The surface this binder covers on the Gp15 family bacteriophage protein from Mycoplasmopsis is largely hydrophobic. It takes in a loop near the N-terminus, the helices that follow it, and a helix near the C-terminus. The binder is a helical minibinder of 91 residues.

Target sequence: MPLLIDYIQDLDLIVSAFKAQYNISPDMILKLKGKEFIAYLSALSDDTLLSKVITARSLDDSQLSDGYKELKKRFKLNLRANENSASSALVSFAKAMGRKGL

Starting binder: DEIIKIIKEVIKELKSGASIDALANIVNRALNFIVENGFDDDFDDDDDESIMKLAFETLQEKRSPKKDKKKIKKIVKKVVKLLKKLIKKLQ

Predicted starting complex, target first:
């Protein structure tokens, strides 16, 4: 499965989505248990910017409108930069965490 | 297991020294793997071990113009703990 969310790079999008949909403050987001966080994240409306960005990342460009292609470009994950600066162990870790069987 | 071996090598490397960029990469990769595989309930022991708090602390240090070695060392300890929990889940 390719990486769809960078919880560090996308943190501002997550904060904005949770505030907009749930009126949850950033301080409260940081106190959520993983089960609660995943439940809230999974229930986000397609109207949030975060949900639109995830959709843009999950689809091929042939399936995207021009607006969604621009979202994908604007919020592109920096996977190649991480590979170029990463140690051998980190590269192996990234492949193992994101690898799907052939 | 090959995945567990890889995680153990990452833990060893982190204990010898780690950049904040490496820590951010590891946290993000681990979170995506955890969410993708539905491993959410073993990673929430208390507030100090919240994965989102770790992500926020890592972001704050990555954005900081002056790196704080004490904060980075604290983040390393939390990331190592996260990786050990992941190993236990995979065993």
């Amino acid at each position: 499965m390719p990486l769809l969310i960078d919880y560090i790079q996308d943190l501002d999008l997550i904060v904005s989505a949770f505030k907009a949909q749930y009126n949850i403050s950033p301080d409260m987001i940081l106190k959520l248990k993983g089960k609660e966080f995943i439940a809230y994240l999974s229930a986000l409306s397609d109207d949030t910017l975060l949900s639109k960005v995830i959709t843009a990342r999950s689809l091929d460009d042939s399936q995207l409108s021009d607006g969604y292609k621009e979202l994908k470009k604007r919020f592109k994950l920096n996977l190649r930069a991480n590979e170029n600066s990463a140690s051998s162990a980190l590269v192996s870790f990234a492949k193992a965490m994101g690898r799907k069987g052939l | 297991d090959e995945i567990i071996k890889i995680i153990k090598e990452v833990i060893k490397e982190l204990k010898s020294g780690a950049s904040i960029d490496a820590l951010a990469n590891i946290v993000n990769r681990a979170l995506n793997f955890i969410v993708e595989n539905g491993f959410d309930d073993d990673f929430d022991d208390d507030d100090d071990e919240s994965i989102m708090k770790l992500a926020f602390e890592t972001l704050q240090e990555k954005r900081s113009p002056k790196k704080d070695k004490k904060k980075i060392k604290k983040i390393v300890k939390k990331v190592v703990k996260l990786l050990k929990k992941l190993i236990k889940k995979l065993q």

All structures and outcomes here are computed predictions, plausible but untested by experiment. Every substitution is in the binder, and each mutant is built on and compared with the reference, the best design so far.

Asn28Ile/Arg29Val/Leu59Tyr, computed against the starting design, is negative for binding. In the reference, Asn28 hydrogen-bonds to the backbone of target Tyr7, Arg29 lies against target Phe93, Ala94 and Met97, and Leu59 meets target Ile8 and Leu11. The mutant cannot be placed reliably on the target, so no single change can be blamed.

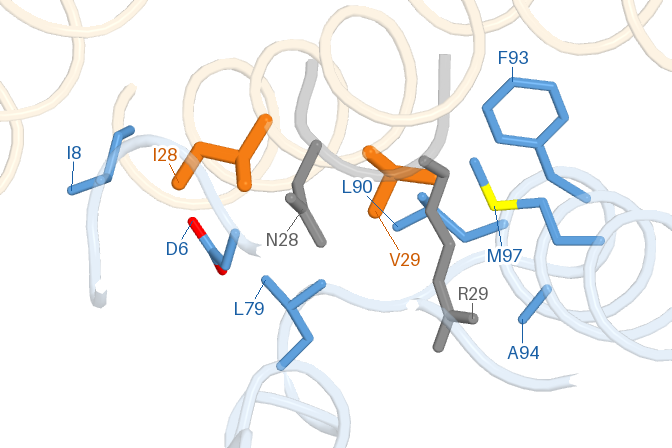
Arg29Val and Asn28Ile near target Asp6, Ile8, Phe93 and Met97, with old side chains gray, new ones orange and target residues blue. These views use one predicted model apiece and draw its polar contacts as dashes; the description keeps to bonds found in a majority of the models.

All told, Asn28Ser/Asp44Lys/Met52Gln is predicted to bind far more weakly. Besides changing Asn28, it puts a positive charge where Asp44 meets target Lys33, and a polar amide where Met52 rests on target Phe37. Any of these could hurt, but there is again no trustworthy model of the complex.

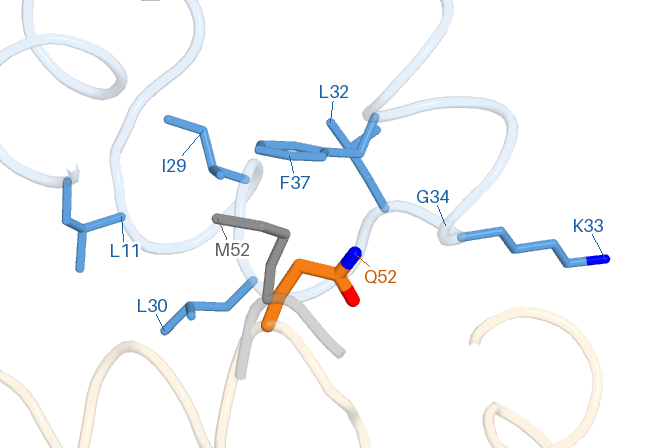
Met52Gln beside target Leu30, Leu32 and Phe37.

The modelled grip of Ile7Leu/Arg63Lys is no tighter or looser than before. Leucine in helix 1 covers target Phe93 as isoleucine does. Lysine in helix 4 gives up the salt bridge to target Asp12, which suggests that this pairing contributes little.

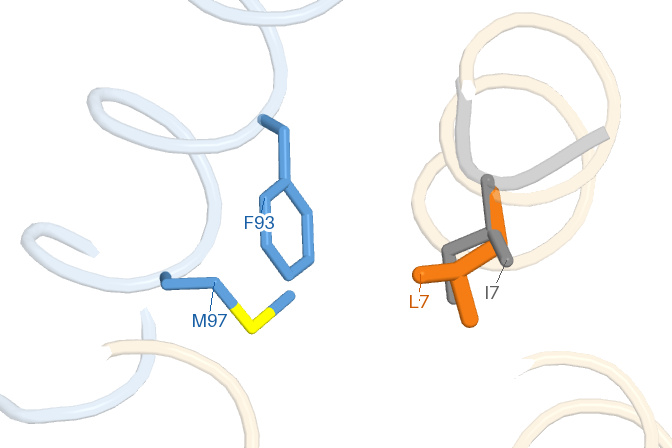
Ile7Leu beside target Phe93 and Met97.

Introduced into helix 2, Ala30Val is predicted to be neutral for binding. Alanine only grazes target Phe93, and valine does no more than brush Phe93 and Met97. Binder Ile3 gains a contact with target Ala96, to no evident benefit.

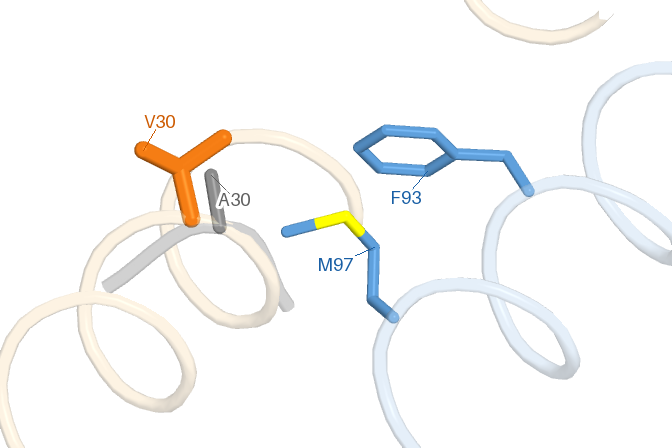
Ala30Val with target Phe93 and Met97.

Computed against the reference, Asn32His is positive for binding and is carried forward. Histidine keeps this helix 2 position's hydrogen bond to the backbone of target Ile5 and its contacts with target Leu3 and Tyr7, and now also packs against Ile5. The ring probably offers the loop more surface while still satisfying its backbone. Nearby, binder Val35 trades target Ile38 for Leu41.

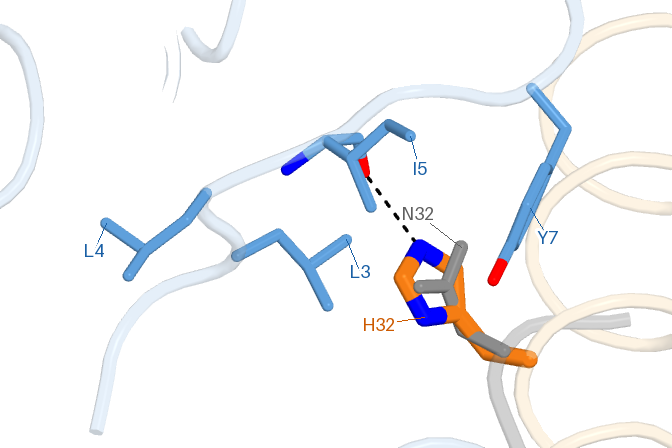
Asn32His among target Leu3, Leu4, Ile5 and Tyr7.

The Ala55Ile mutant is expected to bind more strongly, and becomes the reference. From helix 4, alanine scarcely reaches target Ile8 and Leu11, whereas isoleucine sits against both and against Tyr7, apparently filling spare hydrophobic space. Binder Val35 returns to target Ile38, and binder Met52 and Thr58 pick up target Leu32 and Ile8, respectively, although binder Ser50 loses its hydrogen bond to target Leu30.

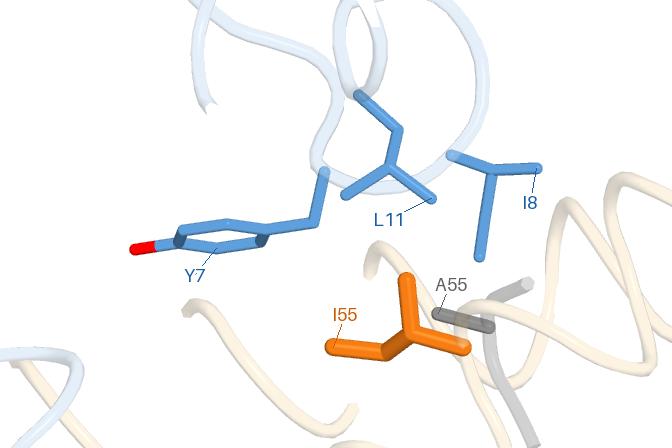
Ala55Ile with target Tyr7, Ile8 and Leu11.

With Asp40Leu/Phe56Trp, the predicted grip is tighter than before, and both substitutions go forward. In the reference, Asp40 in helix 3 contacts only target Lys35; leucine spreads across Gly34, Lys35 and Ile38. Tryptophan in helix 4 keeps phenylalanine's partners, target Leu11 and Leu30. Binder Asn25 and Arg29 also gain hydrogen bonds to the backbone of target Leu79. The leucine's broader nonpolar contact is a plausible cause, but neither change is tested alone.

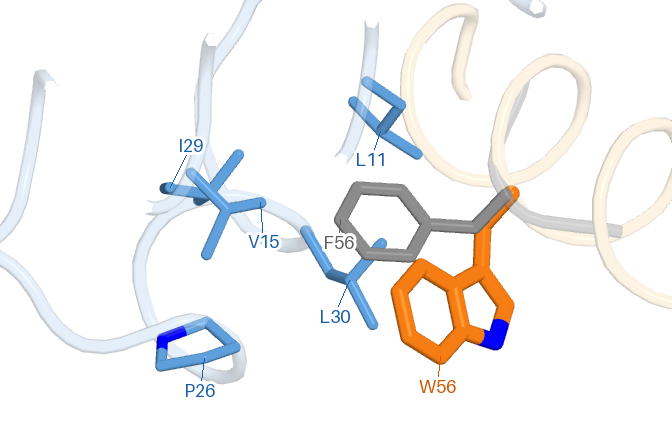
Phe56Trp amid target Leu11, Val15, Pro26, Ile29 and Leu30.

In helix 3, Asp44Asn is a neutral change for predicted binding. Aspartate lies against target Lys33 and hydrogen-bonds to the backbone of Gly34 and Lys35, while asparagine holds no lasting contact. The contacts do not explain why that loss is tolerated.

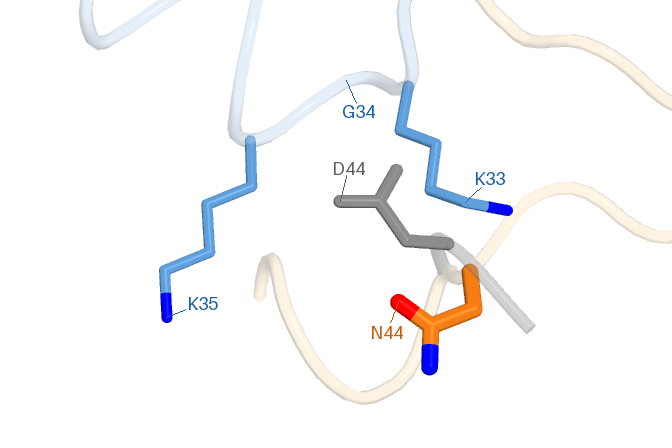
Asp44Asn beside target Lys33, Gly34 and Lys35.

Asp21Glu, computed against the reference, comes out flat for binding. This helix 2 position seems peripheral: aspartate skims target Ala81, and glutamate skims Asn82. Binder Arg29 loses its hydrogen bond to target Leu79 at no apparent cost.

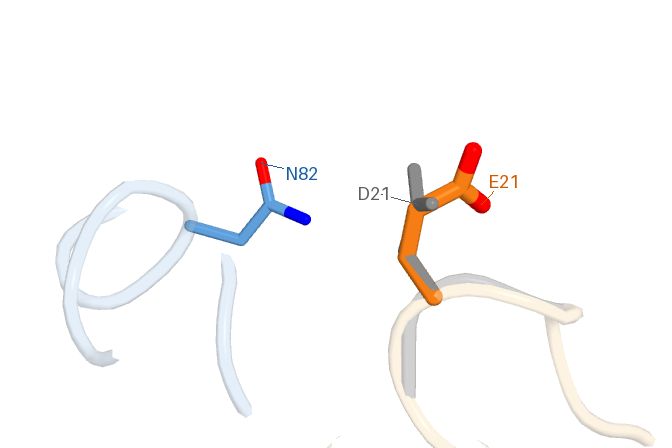
Asp21Glu near target Asn82.

Overall, Ile6Val/Asp45Glu/Trp56Phe is modelled to bind more strongly, and takes over as the reference. Valine in helix 1 retains target Ser92, Phe93 and Ala96, and loop position 45 has no stable partner with either acid. The restored Phe56 adds target Ile29 to Leu11 and Leu30. Tryptophan is evidently dispensable, though the gain cannot be assigned to any one substitution.

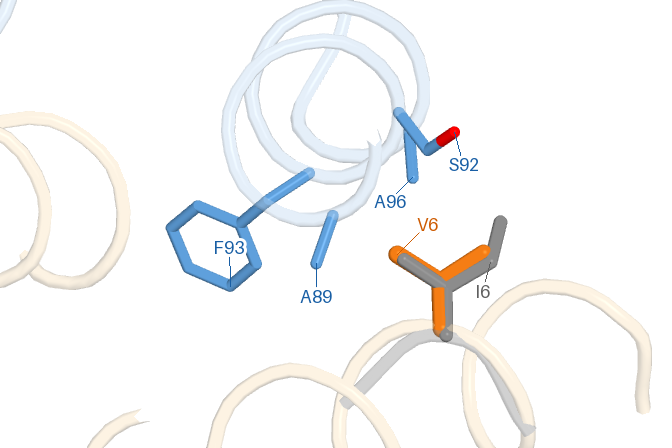
Ile6Val with target Ala89, Ser92, Phe93 and Ala96.

The computed hold of Leu31Met/Glu36Ala/Leu59Val is looser than before. In helix 2, Met31 keeps target Tyr7 and reaches Phe37, but Ala36 forfeits glutamate's packing and salt bridge with target Arg99. Val59 still meets target Ile8 and Leu11. Elsewhere, binder Met52 comes away from target Leu30 and Leu32, so both lost charge pairing and disturbed packing may contribute.

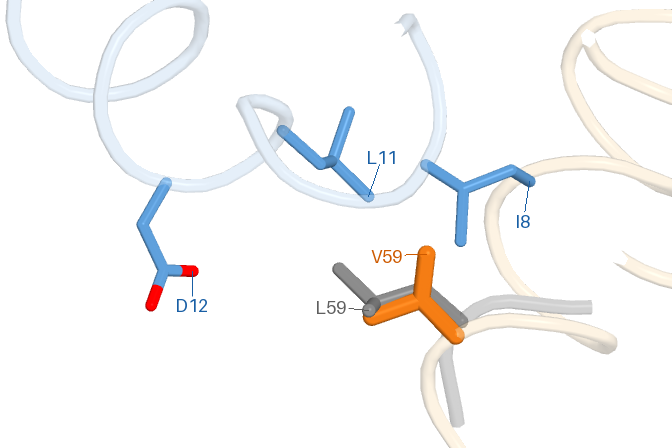
Leu59Val, one of this mutant's substitutions, with target Ile8, Leu11 and Asp12.

Introduced alone, Leu59Val is neutral for predicted binding and is not kept. The shorter side chain still covers target Ile8 and Leu11, which points to the helix 2 substitutions as the source of the preceding loss.

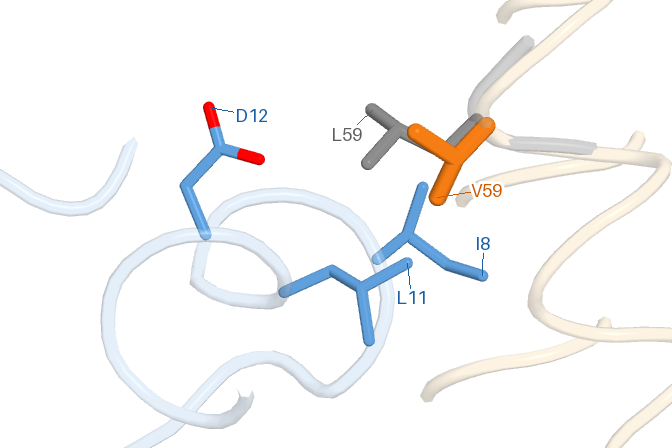
Leu59Val on its own, with target Ile8, Leu11 and Asp12.

Against the reference, Val10Trp/Asp21Met/Asn25Met computes as negative for binding. Trp10 in helix 1 keeps target Phe93 but exchanges Ala89 for Leu90, and its bulk may be why binder Val6 loses target Ala96 and binder Ile7 loses Phe93 and Met97. Met21 hardly reaches target Asn78. Met25 lies along target Asn78, Leu79 and Arg80 without asparagine's hydrogen bond. A new salt bridge from binder Glu13 to target Arg80 does not appear to compensate.

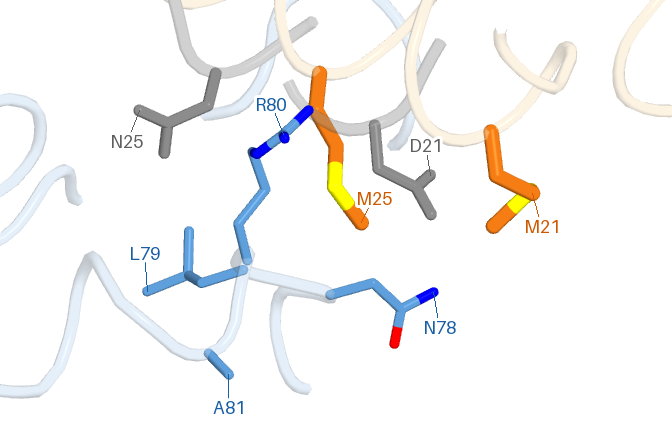
Asn25Met and Asp21Met along target Asn78, Leu79, Arg80 and Ala81.

All told, Ile26Ala/Phe43Leu is expected to bind more weakly. Ile26 in helix 2 nestles against target Leu90 and Phe93, and alanine loses both, while position 43 has no regular contact either way. The binder shifts, and helix 1 loses packing too. Removing the isoleucine is the likelier cause, although Phe43 could matter to the binder's own fold.

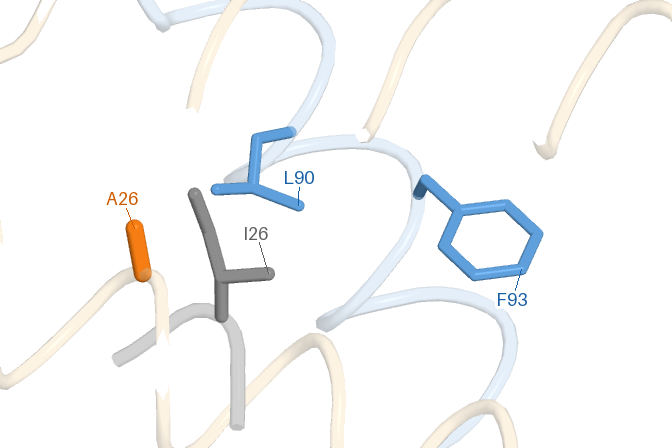
Ile26Ala with target Leu90 and Phe93.

The Asn25Ala mutant has a looser predicted grip than the reference. Alanine's side chain cannot hydrogen-bond to the backbone of target Leu79, and the salt bridge from binder Glu36 to target Arg99 also disappears. Together with the Met25 mutant, this suggests that the position needs a hydrogen-bonding group.

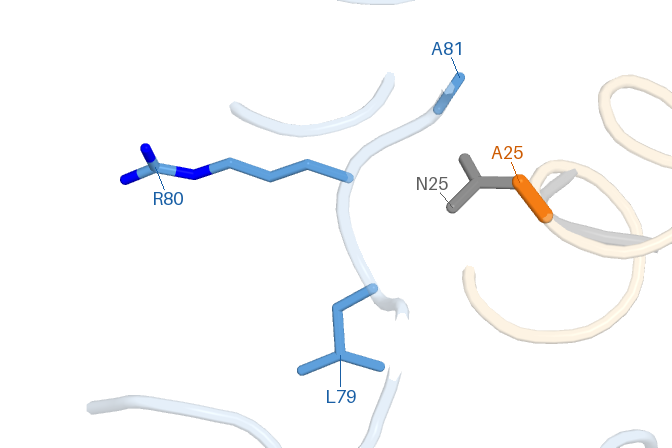
Asn25Ala beside target Leu79, Arg80 and Ala81.

Introduced into this binder, Asn28Leu is a large setback for predicted binding. Asparagine rests on target Asp6 and bonds to the Tyr7 backbone; leucine instead contacts target Tyr7 and Phe37, and the binder moves, rearranging the contacts of helix 1. The two side chains are similar in size, so the amide probably sets the binder's register. That fits the earlier mutants carrying isoleucine or serine here.

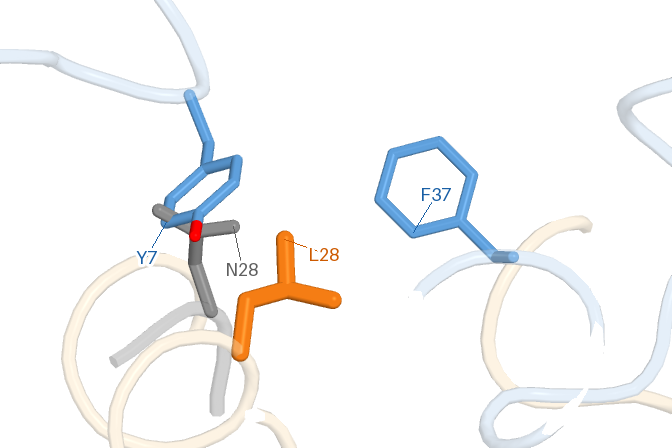
Asn28Leu with target Tyr7 and Phe37, the old binder superimposed on the new pose.

Computed against the reference, Leu31Met/Glu36Ala is strongly negative for binding. Met31 again adds target Phe37 to Tyr7, Ala36 lacks the salt bridge to target Arg99, and binder contacts with target Leu30, Leu79 and Ala96 fall away. The pair is thus harmful without Leu59Val, though its members remain unseparated. The contacts do not clearly show why it fares worse than the triple mutant.

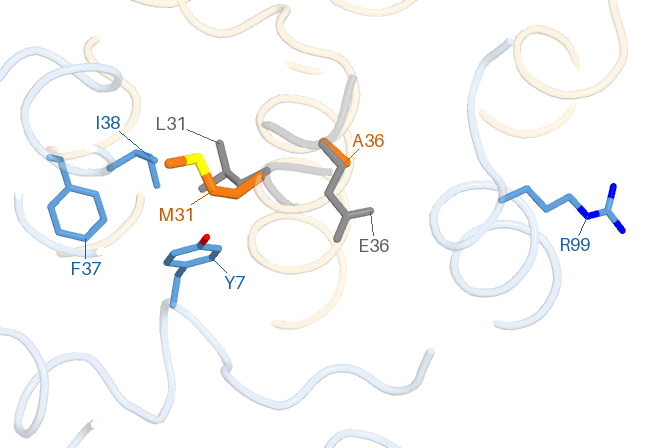
Leu31Met and Glu36Ala with target Tyr7, Phe37, Ile38 and Arg99.

The best design overall comes from the Ile6Val/Asp45Glu/Trp56Phe step and differs from the start by Ile6Val/Asn32His/Asp40Leu/Asp45Glu/Ala55Ile. It is predicted to bind far better than the starting design, with a confidently modelled interface.

Final binder: DEIIKVIKEVIKELKSGASIDALANIVNRALHFIVENGFLDDFDEDDDESIMKLIFETLQEKRSPKKDKKKIKKIVKKVVKLLKKLIKKLQ

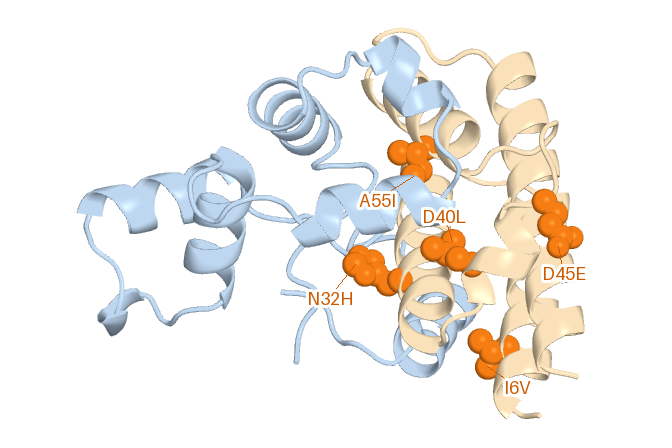
The final complex, with the target pale blue, the binder pale orange and side chains that differ from the start as orange spheres.

The predictions favor a binder that hydrogen-bonds to the target's loop backbones and covers the hydrophobic patches around them. Helix 2 supplies the polar anchors: Asn28 for target Tyr7, Asn25 for target Leu79, and His32, which both bonds to and packs against target Ile5. Nonpolar side chains suit the patches, with binder Ile55 on target Tyr7, Ile8 and Leu11, binder Met52 and Phe56 around target Leu30, and probably binder Leu40 on target Ile38. Binder Val6, Ile7, Val10 and Ile26 give target Phe93 an aliphatic surround.

Conservative changes appear tolerated at binder positions 7, 21, 30, 44, 59 and 63. The predictions argue against nonpolar replacements for Asn25 and especially Asn28, and against giving up Leu31 together with the acidic Glu36 that pairs with target Arg99. Less certainly, since these come only in combinations, they also disfavor trimming Ile26 or placing a bulky ring at position 10.